Redesigning a minibinder against a streptococcal cyclophilin-like protein

The starting design is a helical minibinder of 89 residues. It lays its first and fourth helices across strands and loops of the target, a cyclophilin-like domain-containing protein from Streptococcus.

Target sequence: MAEQTISKITIQIGREQFRVSLEDNQATRELVALLKEATVTVDVSDYDGFEKVGSLGSPLTSSDQKMATQNGDIVLYNSRQLVLFYGSNTWSYTKIGSVTDKEGWKQALERAGDSLTVSLIL

Starting binder: NEELENAIRMAGHLYFVAKDFVKDGPEELKERYEKAINKDLPLLVRAKLSLEFVKYIEENYPEVVEEDENSRRSFAEIKKILEEYIASQ

This is the structural model for those sequences.
Amino acid sequence: MAEQTISKITIQIGREQFRVSLEDNQATRELVALLKEATVTVDVSDYDGFEKVGSLGSPLTSSDQKMATQNGDIVLYNSRQLVLFYGSNTWSYTKIGSVTDKEGWKQALERAGDSLTVSLIL
Amino acid sequence: NEELENAIRMAGHLYFVAKDFVKDGPEELKERYEKAINKDLPLLVRAKLSLEFVKYIEENYPEVVEEDENSRRSFAEIKKILEEYIASQ
């Protein structure tokens, strides 16, 4: 009945929390459904010095489009990979959303080094 | 060539997808990955190693490629760019 579309989630990195404005697509609807059941924890690894990459553990329905990513973009790659950008790349992704506090986001990911655990929270 | 650099980079990215499926022999997957992302190598060598890595993943982890049409398209695009560059040399 009240099918309010959830348009924001939180990503927690250590003690810092980042609000994410969600894209409206099938992948984000599926992600929200997962988050209604439990917090999702993702172990991410640095790749090439401008993104962190980790598996969601299960696939989401993708709708890839070519895009030029920027700091703060969060995308889905190959149905399972959550990609947290703090630099840029041009490729086909499904956009999940973007972080509001881009400066804090970049600093947090740069400080994290090669690996970290992030939590996705409704 | 930005398109080629992106294709090489995205070939290496497949490591993170494939490693979720490894039950035996994670060392070979990691070794092939590390060779493919080695920026100290000449560009043609990097392109060839990246193509070998993509093909290795297709052969050994076909479920990654076959998950959906978008995954199949991504693999095909990476291979096409790499193959065209290698053939042009």

All structures, and all verdicts on whether binding rises, falls or holds, are computed rather than measured.

On helix 1, binder R9, H13 and F16 gather around target Y47, while binder M10 lies against target Y77, W91 and Y93. Helix 4 also covers target W91, and the loop before it reaches target S79 and R80. Every substitution is in the binder, and each round is compared with the working design, the best so far.

1. Say we engineer R9N/E77I into the binder, where R9 lies against target Y47 and F50 and forms a salt bridge with target D48, and E77 touches target W91. Gain, loss, or no real change? A large predicted loss, so the starting design stays. Binder I77 still touches the tryptophan, but N9 keeps only a backbone hydrogen bond to target Y47. Asparagine is probably too short to cover the aromatic rings, though the substitutions are not tested separately.

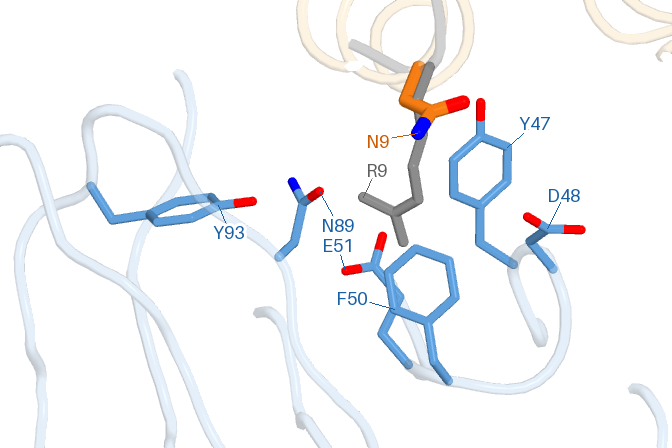
R9N beside target Y47, D48 and F50, with the old side chain gray, the new one orange and target residues blue. The close-ups each come from a single predicted structure, whose polar contacts are dashed; only those that persist from model to model count as bonds in the text.

2. Does L43I, at a helix 3 position with no lasting target contact, leave affinity intact? Yes, predicted affinity is about the same, and the working design keeps L43. Isoleucine does not engage the target either, which likely explains the indifference.

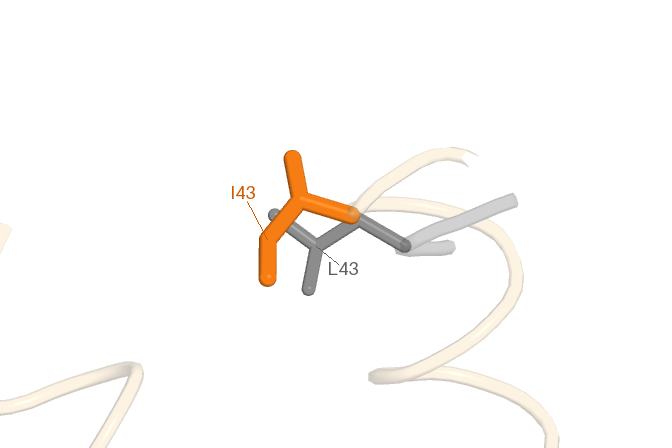
L43I, with no target residue near enough to draw.

3. Binder S74, on helix 4, hydrogen-bonds to target Y77. Could S74D boost affinity? Yes, binding is predicted to improve, and S74D joins the working design. The aspartate nestles against target Y77 and W91 and hydrogen-bonds to both, while binder R9 gains a bond to the target S88 backbone and binder S71 to target N78. A short carboxylate seems well placed to accept hydrogen bonds from the tyrosine hydroxyl and the tryptophan ring NH.

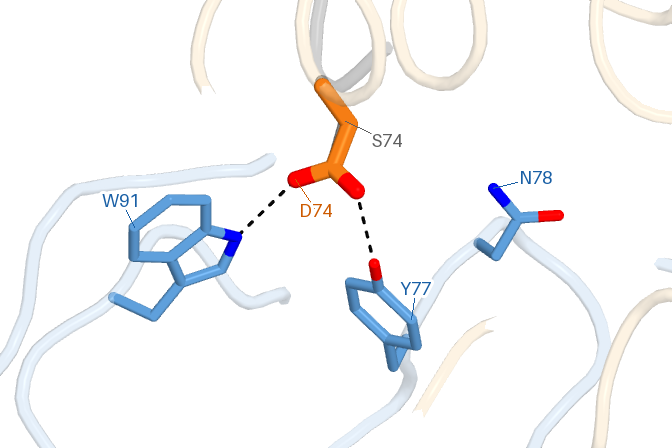
S74D among target Y77, N78 and W91.

4. Were the binder to carry E67I, replacing a loop glutamate that forms a salt bridge with target R80, how would it fare? It is predicted to be on par with the working design, which stays as it is. Isoleucine only grazes target N78 and R80. The salt bridge appears to be worth little, as is common for charge pairs exposed to water.

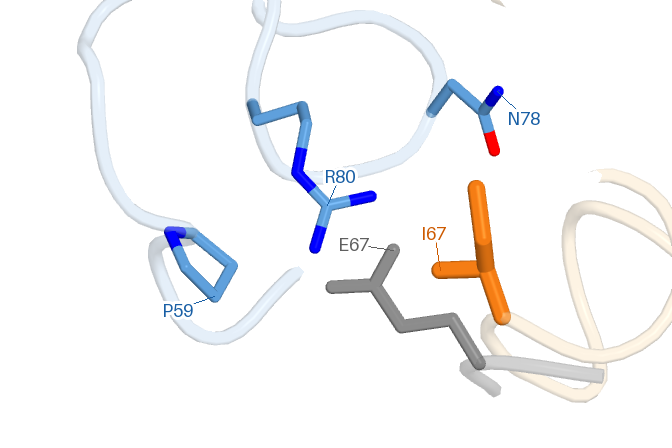
E67I near target P59, N78 and R80.

5. Is binding lost with D74M, which replaces the aspartate bonded to target Y77 and W91? Yes, predicted binding declines sharply, and D74 stays. Methionine rests against target Y77 and N78 without the aspartate's hydrogen bonds, and binder R9 loses its bond to the target S88 backbone. Nonpolar contact apparently cannot stand in for polar bonds here, even among aromatic neighbours.

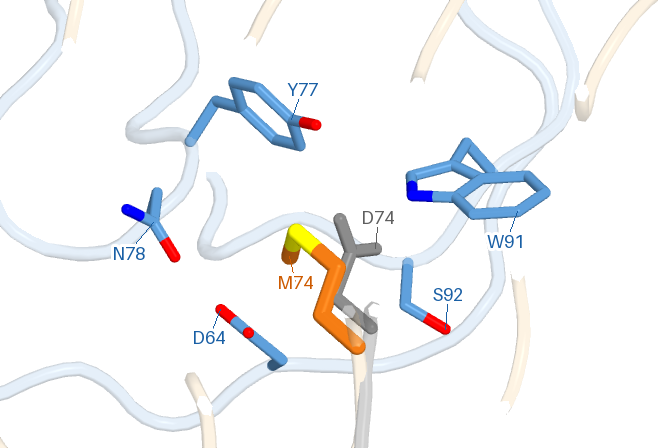
D74M with target Y77, N78 and W91 nearby.

6. Binder R9 and K39 both form salt bridges with target D48, and the arginine also contacts target Y47, F50, S88 and N89. Is the R9K/K39A variant a weaker or stronger partner? Neither, by prediction, so it is not adopted. Both lose their link to target D48, but the new lysine lies along target F50 and N89 and keeps the bond to the S88 backbone. This suggests that reach at binder position 9 matters more than charge pairing.

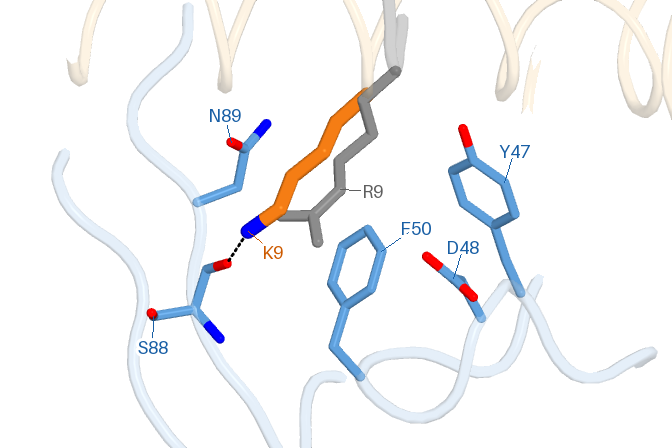
R9K beside target Y47, D48, F50, S88 and N89.

7. Binder H13 sits among target Y47, V53 and Y77 and hydrogen-bonds to target E51, while binder N70 bonds to target S62 and touches target D64. Say we introduce H13L/N70D: gain, loss, or no real change? A predicted gain, and both are carried forward. Leucine gives up the glutamate bond but keeps the largely nonpolar neighbours, which may suit it better. Binder D70 adds a bond to the backbone of target D64, despite the like charge close by. Either substitution, or both, could be responsible.

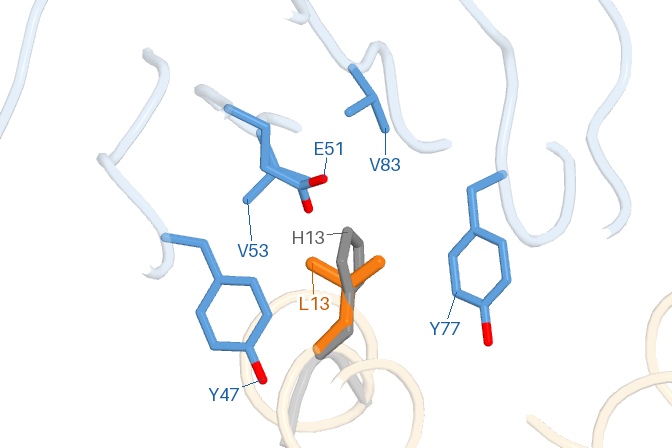
H13L among target Y47, E51, V53 and Y77.

8. Binder E2 brushes target T90, binder A7 touches target W91, and binder Y33 leans on target Y47. Does E2R/A7G/Y33R leave affinity intact? No, predicted affinity drops, and the set is discarded. Binder R2 and G7 make no lasting contact, R33 only skims the tyrosine, and N6, M10 and V17 each lose some packing. Glycine may loosen helix 1, and losing the aromatic ring may also cost something, but the effects cannot be separated.

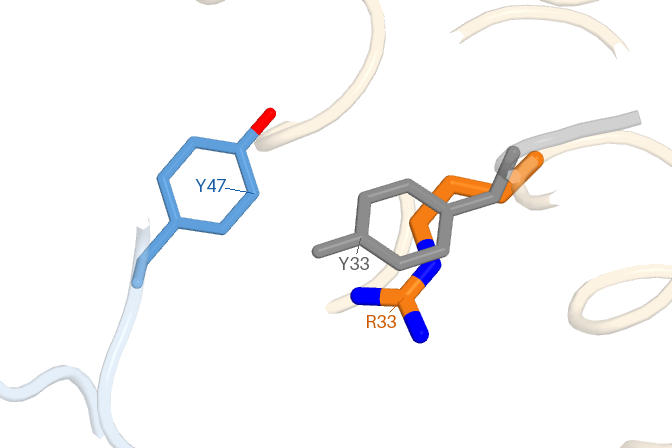
Y33R next to target Y47.

9. Binder R9, F16 and Y33 all touch target Y47, and the phenylalanine also meets target S45 and V53. Could R9K/F16M/Y33P boost affinity? No, binding is expected to fall steeply, so the working design stands. Binder M16 and P33 still reach target Y47, but binder K9 and L13 lose their hold on it. Since R9K is tolerated in round 6, suspicion falls on the others: proline can disrupt helix 2, and methionine lacks phenylalanine's rigid face.

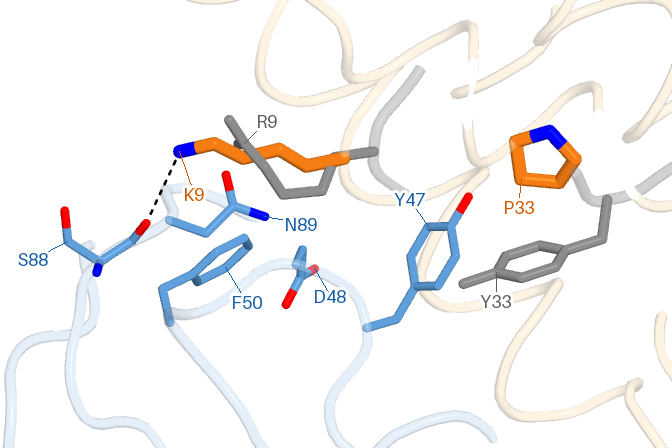
R9K and Y33P near target Y47, D48 and F50.

10. Binder D68 hydrogen-bonds to target S62 and S79, while binder R72 has no stable partner on the target. Were the binder to carry D68N/R72K, how would it fare? The prediction puts it level with the working design, and neither is kept. Asparagine makes the same bonds and lysine stays off the target, so these serines seem not to require a charged partner.

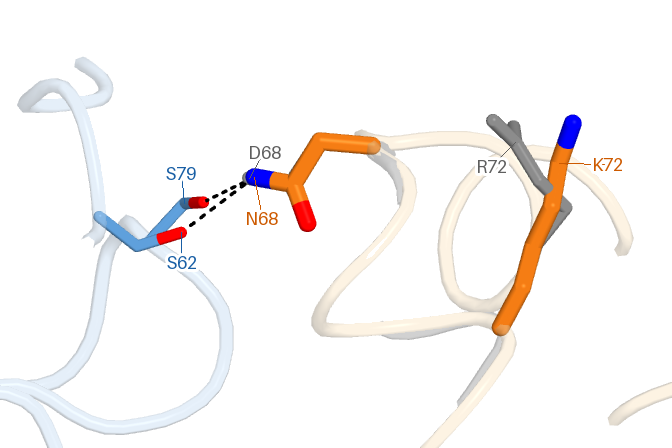
D68N and R72K with target S62 and S79.

11. Is binding lost with E31R, at a helix 2 glutamate that does not engage the target? No, it is predicted to be preserved, and the working design is unchanged. Arginine finds no steady partner either, so the charge reversal probably lies too far from the interface to matter.

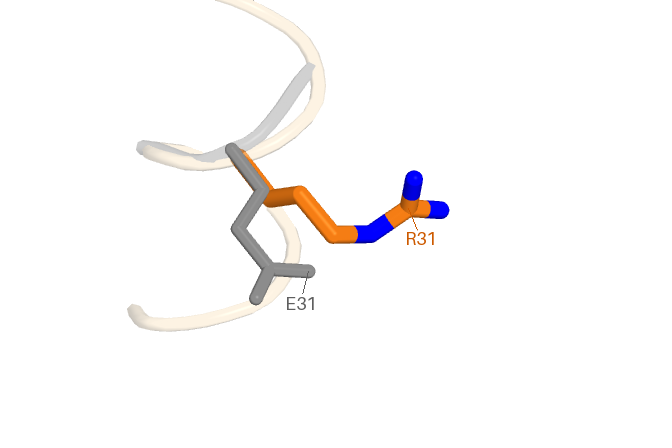
E31R, with no target residue close enough to show.

12. Binder I81, on helix 4, rests against target W91. Is the I81L variant a weaker or stronger partner? Apparently neither, as modelled, and I81 stays. Leucine meets the same ring, suggesting that either branched hydrocarbon shape serves here.

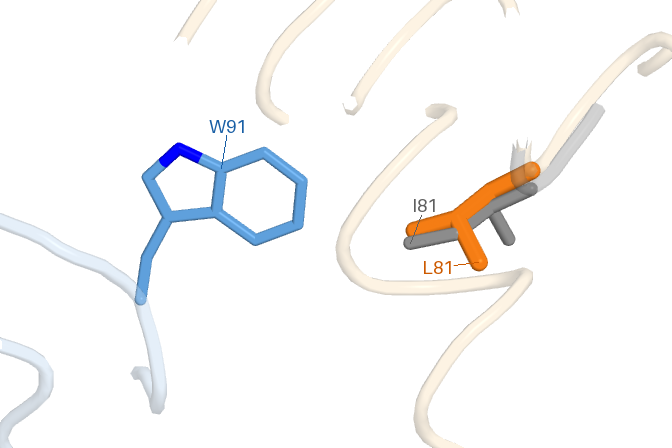
I81L against target W91.

13. Say we build in L13A/D70N/D74Y, replacing the leucine among target Y47, V53 and Y77, the aspartate bonded to target S62 and D64, and the aspartate bonded to target Y77 and W91. Gain, loss, or no real change? A large computed loss, and none is kept. Binder A13 no longer reaches target V53, and binder N70 loses the backbone bond. Binder Y74 bonds to target D64 and the S92 backbone instead of the aromatic pair. An underfilled patch and redirected hydrogen bonds could both contribute.

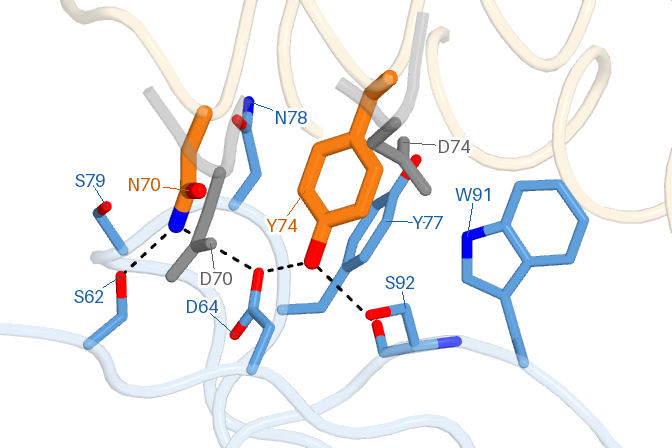
D74Y and D70N among target S62, D64, Y77, W91 and S92.

14. Binder N6 bonds to the target T90 backbone and touches target W91, while binder R9 covers target Y47 and F50 and makes polar links to target D48 and N89. Does N6Q/R9M leave affinity intact? Yes, predicted affinity holds, though the pair is not adopted. The polar side-chain links disappear, but glutamine still touches the tryptophan, and methionine stretches along target Y47, F50 and N89. A long side chain seems sufficient at binder position 9, even without charge.

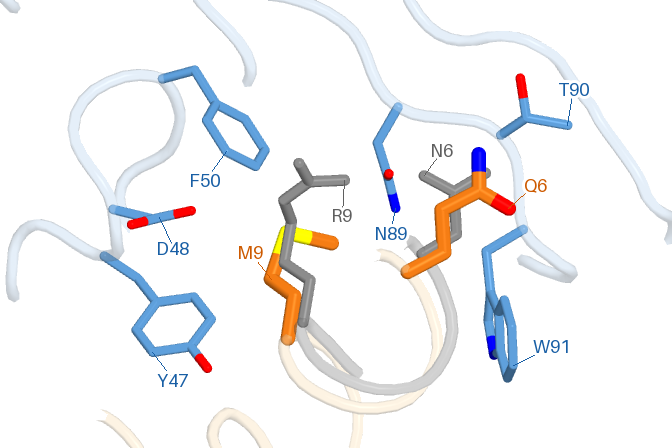
R9M and N6Q beside target Y47, F50, N89, T90 and W91.

15. Binder E67 touches target S79 and pairs with target R80, binder D68 bonds to target S62 and S79, and binder I78 meets target W91. Could E67I/D68N/I78M boost affinity? Yes, predicted binding rises, and all three enter the working design. Isoleucine now lies against target N78 and S79, asparagine keeps the bond to target S62, and methionine stays on the tryptophan. E67I and D68N make little difference in earlier rounds, hinting at a better fit from methionine or a joint effect, but I78M is never tested alone.

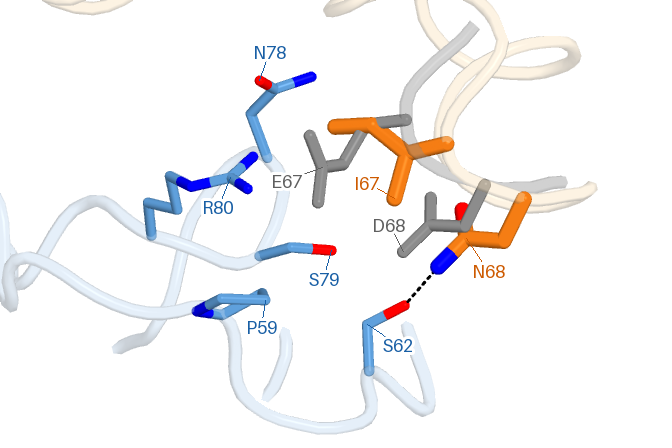
E67I and D68N near target S62, N78, S79 and R80.

16. Binder N6 now touches target N89 and bonds to the target T90 backbone. Were the binder to carry N6S, how would it fare? About as well as the working design, by computation, so N6 remains. Serine keeps the backbone bond, adds one to target N89 and touches target W91. A smaller polar residue can apparently do a similar job.

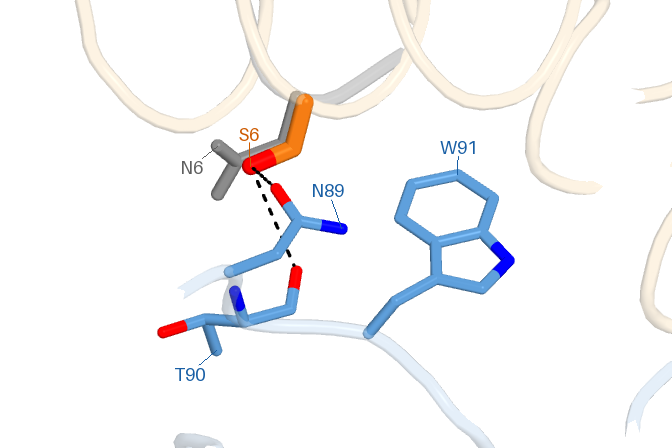
N6S beside target N89, T90 and W91.

17. Binder D74 bonds to target Y77 and W91, and neighbouring F75 just reaches target N78. Is binding lost with D74Q/F75Y? Yes, predicted binding falls heavily, and the pair is rejected. Glutamine bonds to target D64, W91 and the S92 backbone but no longer to Y77, while binder Y75 bonds to target N78. The longer, neutral glutamine probably fits less well than aspartate, although F75Y may share the blame.

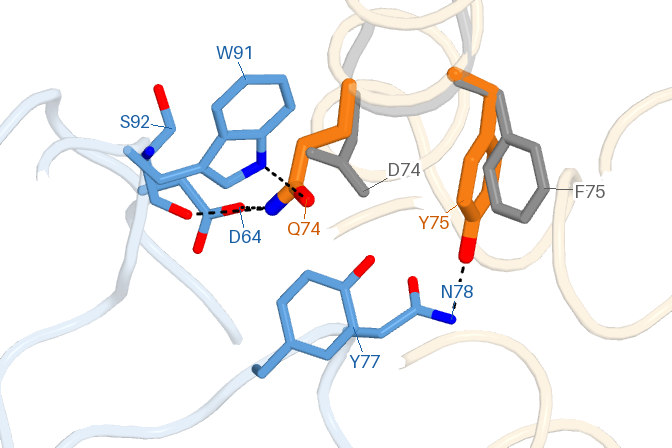
D74Q and F75Y among target D64, Y77, N78, W91 and S92.

The best design overall carries H13L/E67I/D68N/N70D/S74D/I78M. It is predicted to bind far better than the starting design, with a confidently modelled interface.

Final binder: NEELENAIRMAGLLYFVAKDFVKDGPEELKERYEKAINKDLPLLVRAKLSLEFVKYIEENYPEVVEINEDSRRDFAEMKKILEEYIASQ

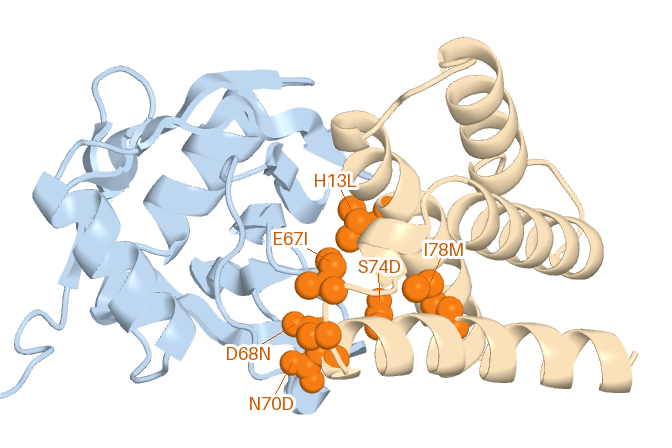
The final complex, with the target pale blue, the binder pale orange and side chains that differ from the start as orange spheres.

The predictions favor a binder that covers target Y47, Y77 and W91 while satisfying nearby polar groups. The clearest preference is aspartate at binder position 74, hydrogen-bonded to target Y77 and W91. It beats serine, and every variant with methionine, tyrosine or glutamine there loses the bond to target Y77 and fares far worse, though only methionine is tested alone.

On the binder's first two helices, the favored arrangement has a long side chain at 9, charged or not, nonpolar residues at 10, 13 and 17, and aromatic rings at 16 and 33. On helix 4, it has M78 and a branched nonpolar residue at 81 over target W91, with binder D70 bonded to target S62 and the D64 backbone. Support for binder L13, D70 and M78 comes only from combined substitutions.

Salt bridges to target D48 and R80 look dispensable, and binder positions 6, 31, 43, 68 and 72 tolerate the changes tried. The predictions argue against larger residues at binder position 74 and, less certainly, against short side chains at 9 or 13, removing the rings at 16 and 33, and putting glycine or proline into the contacting helices.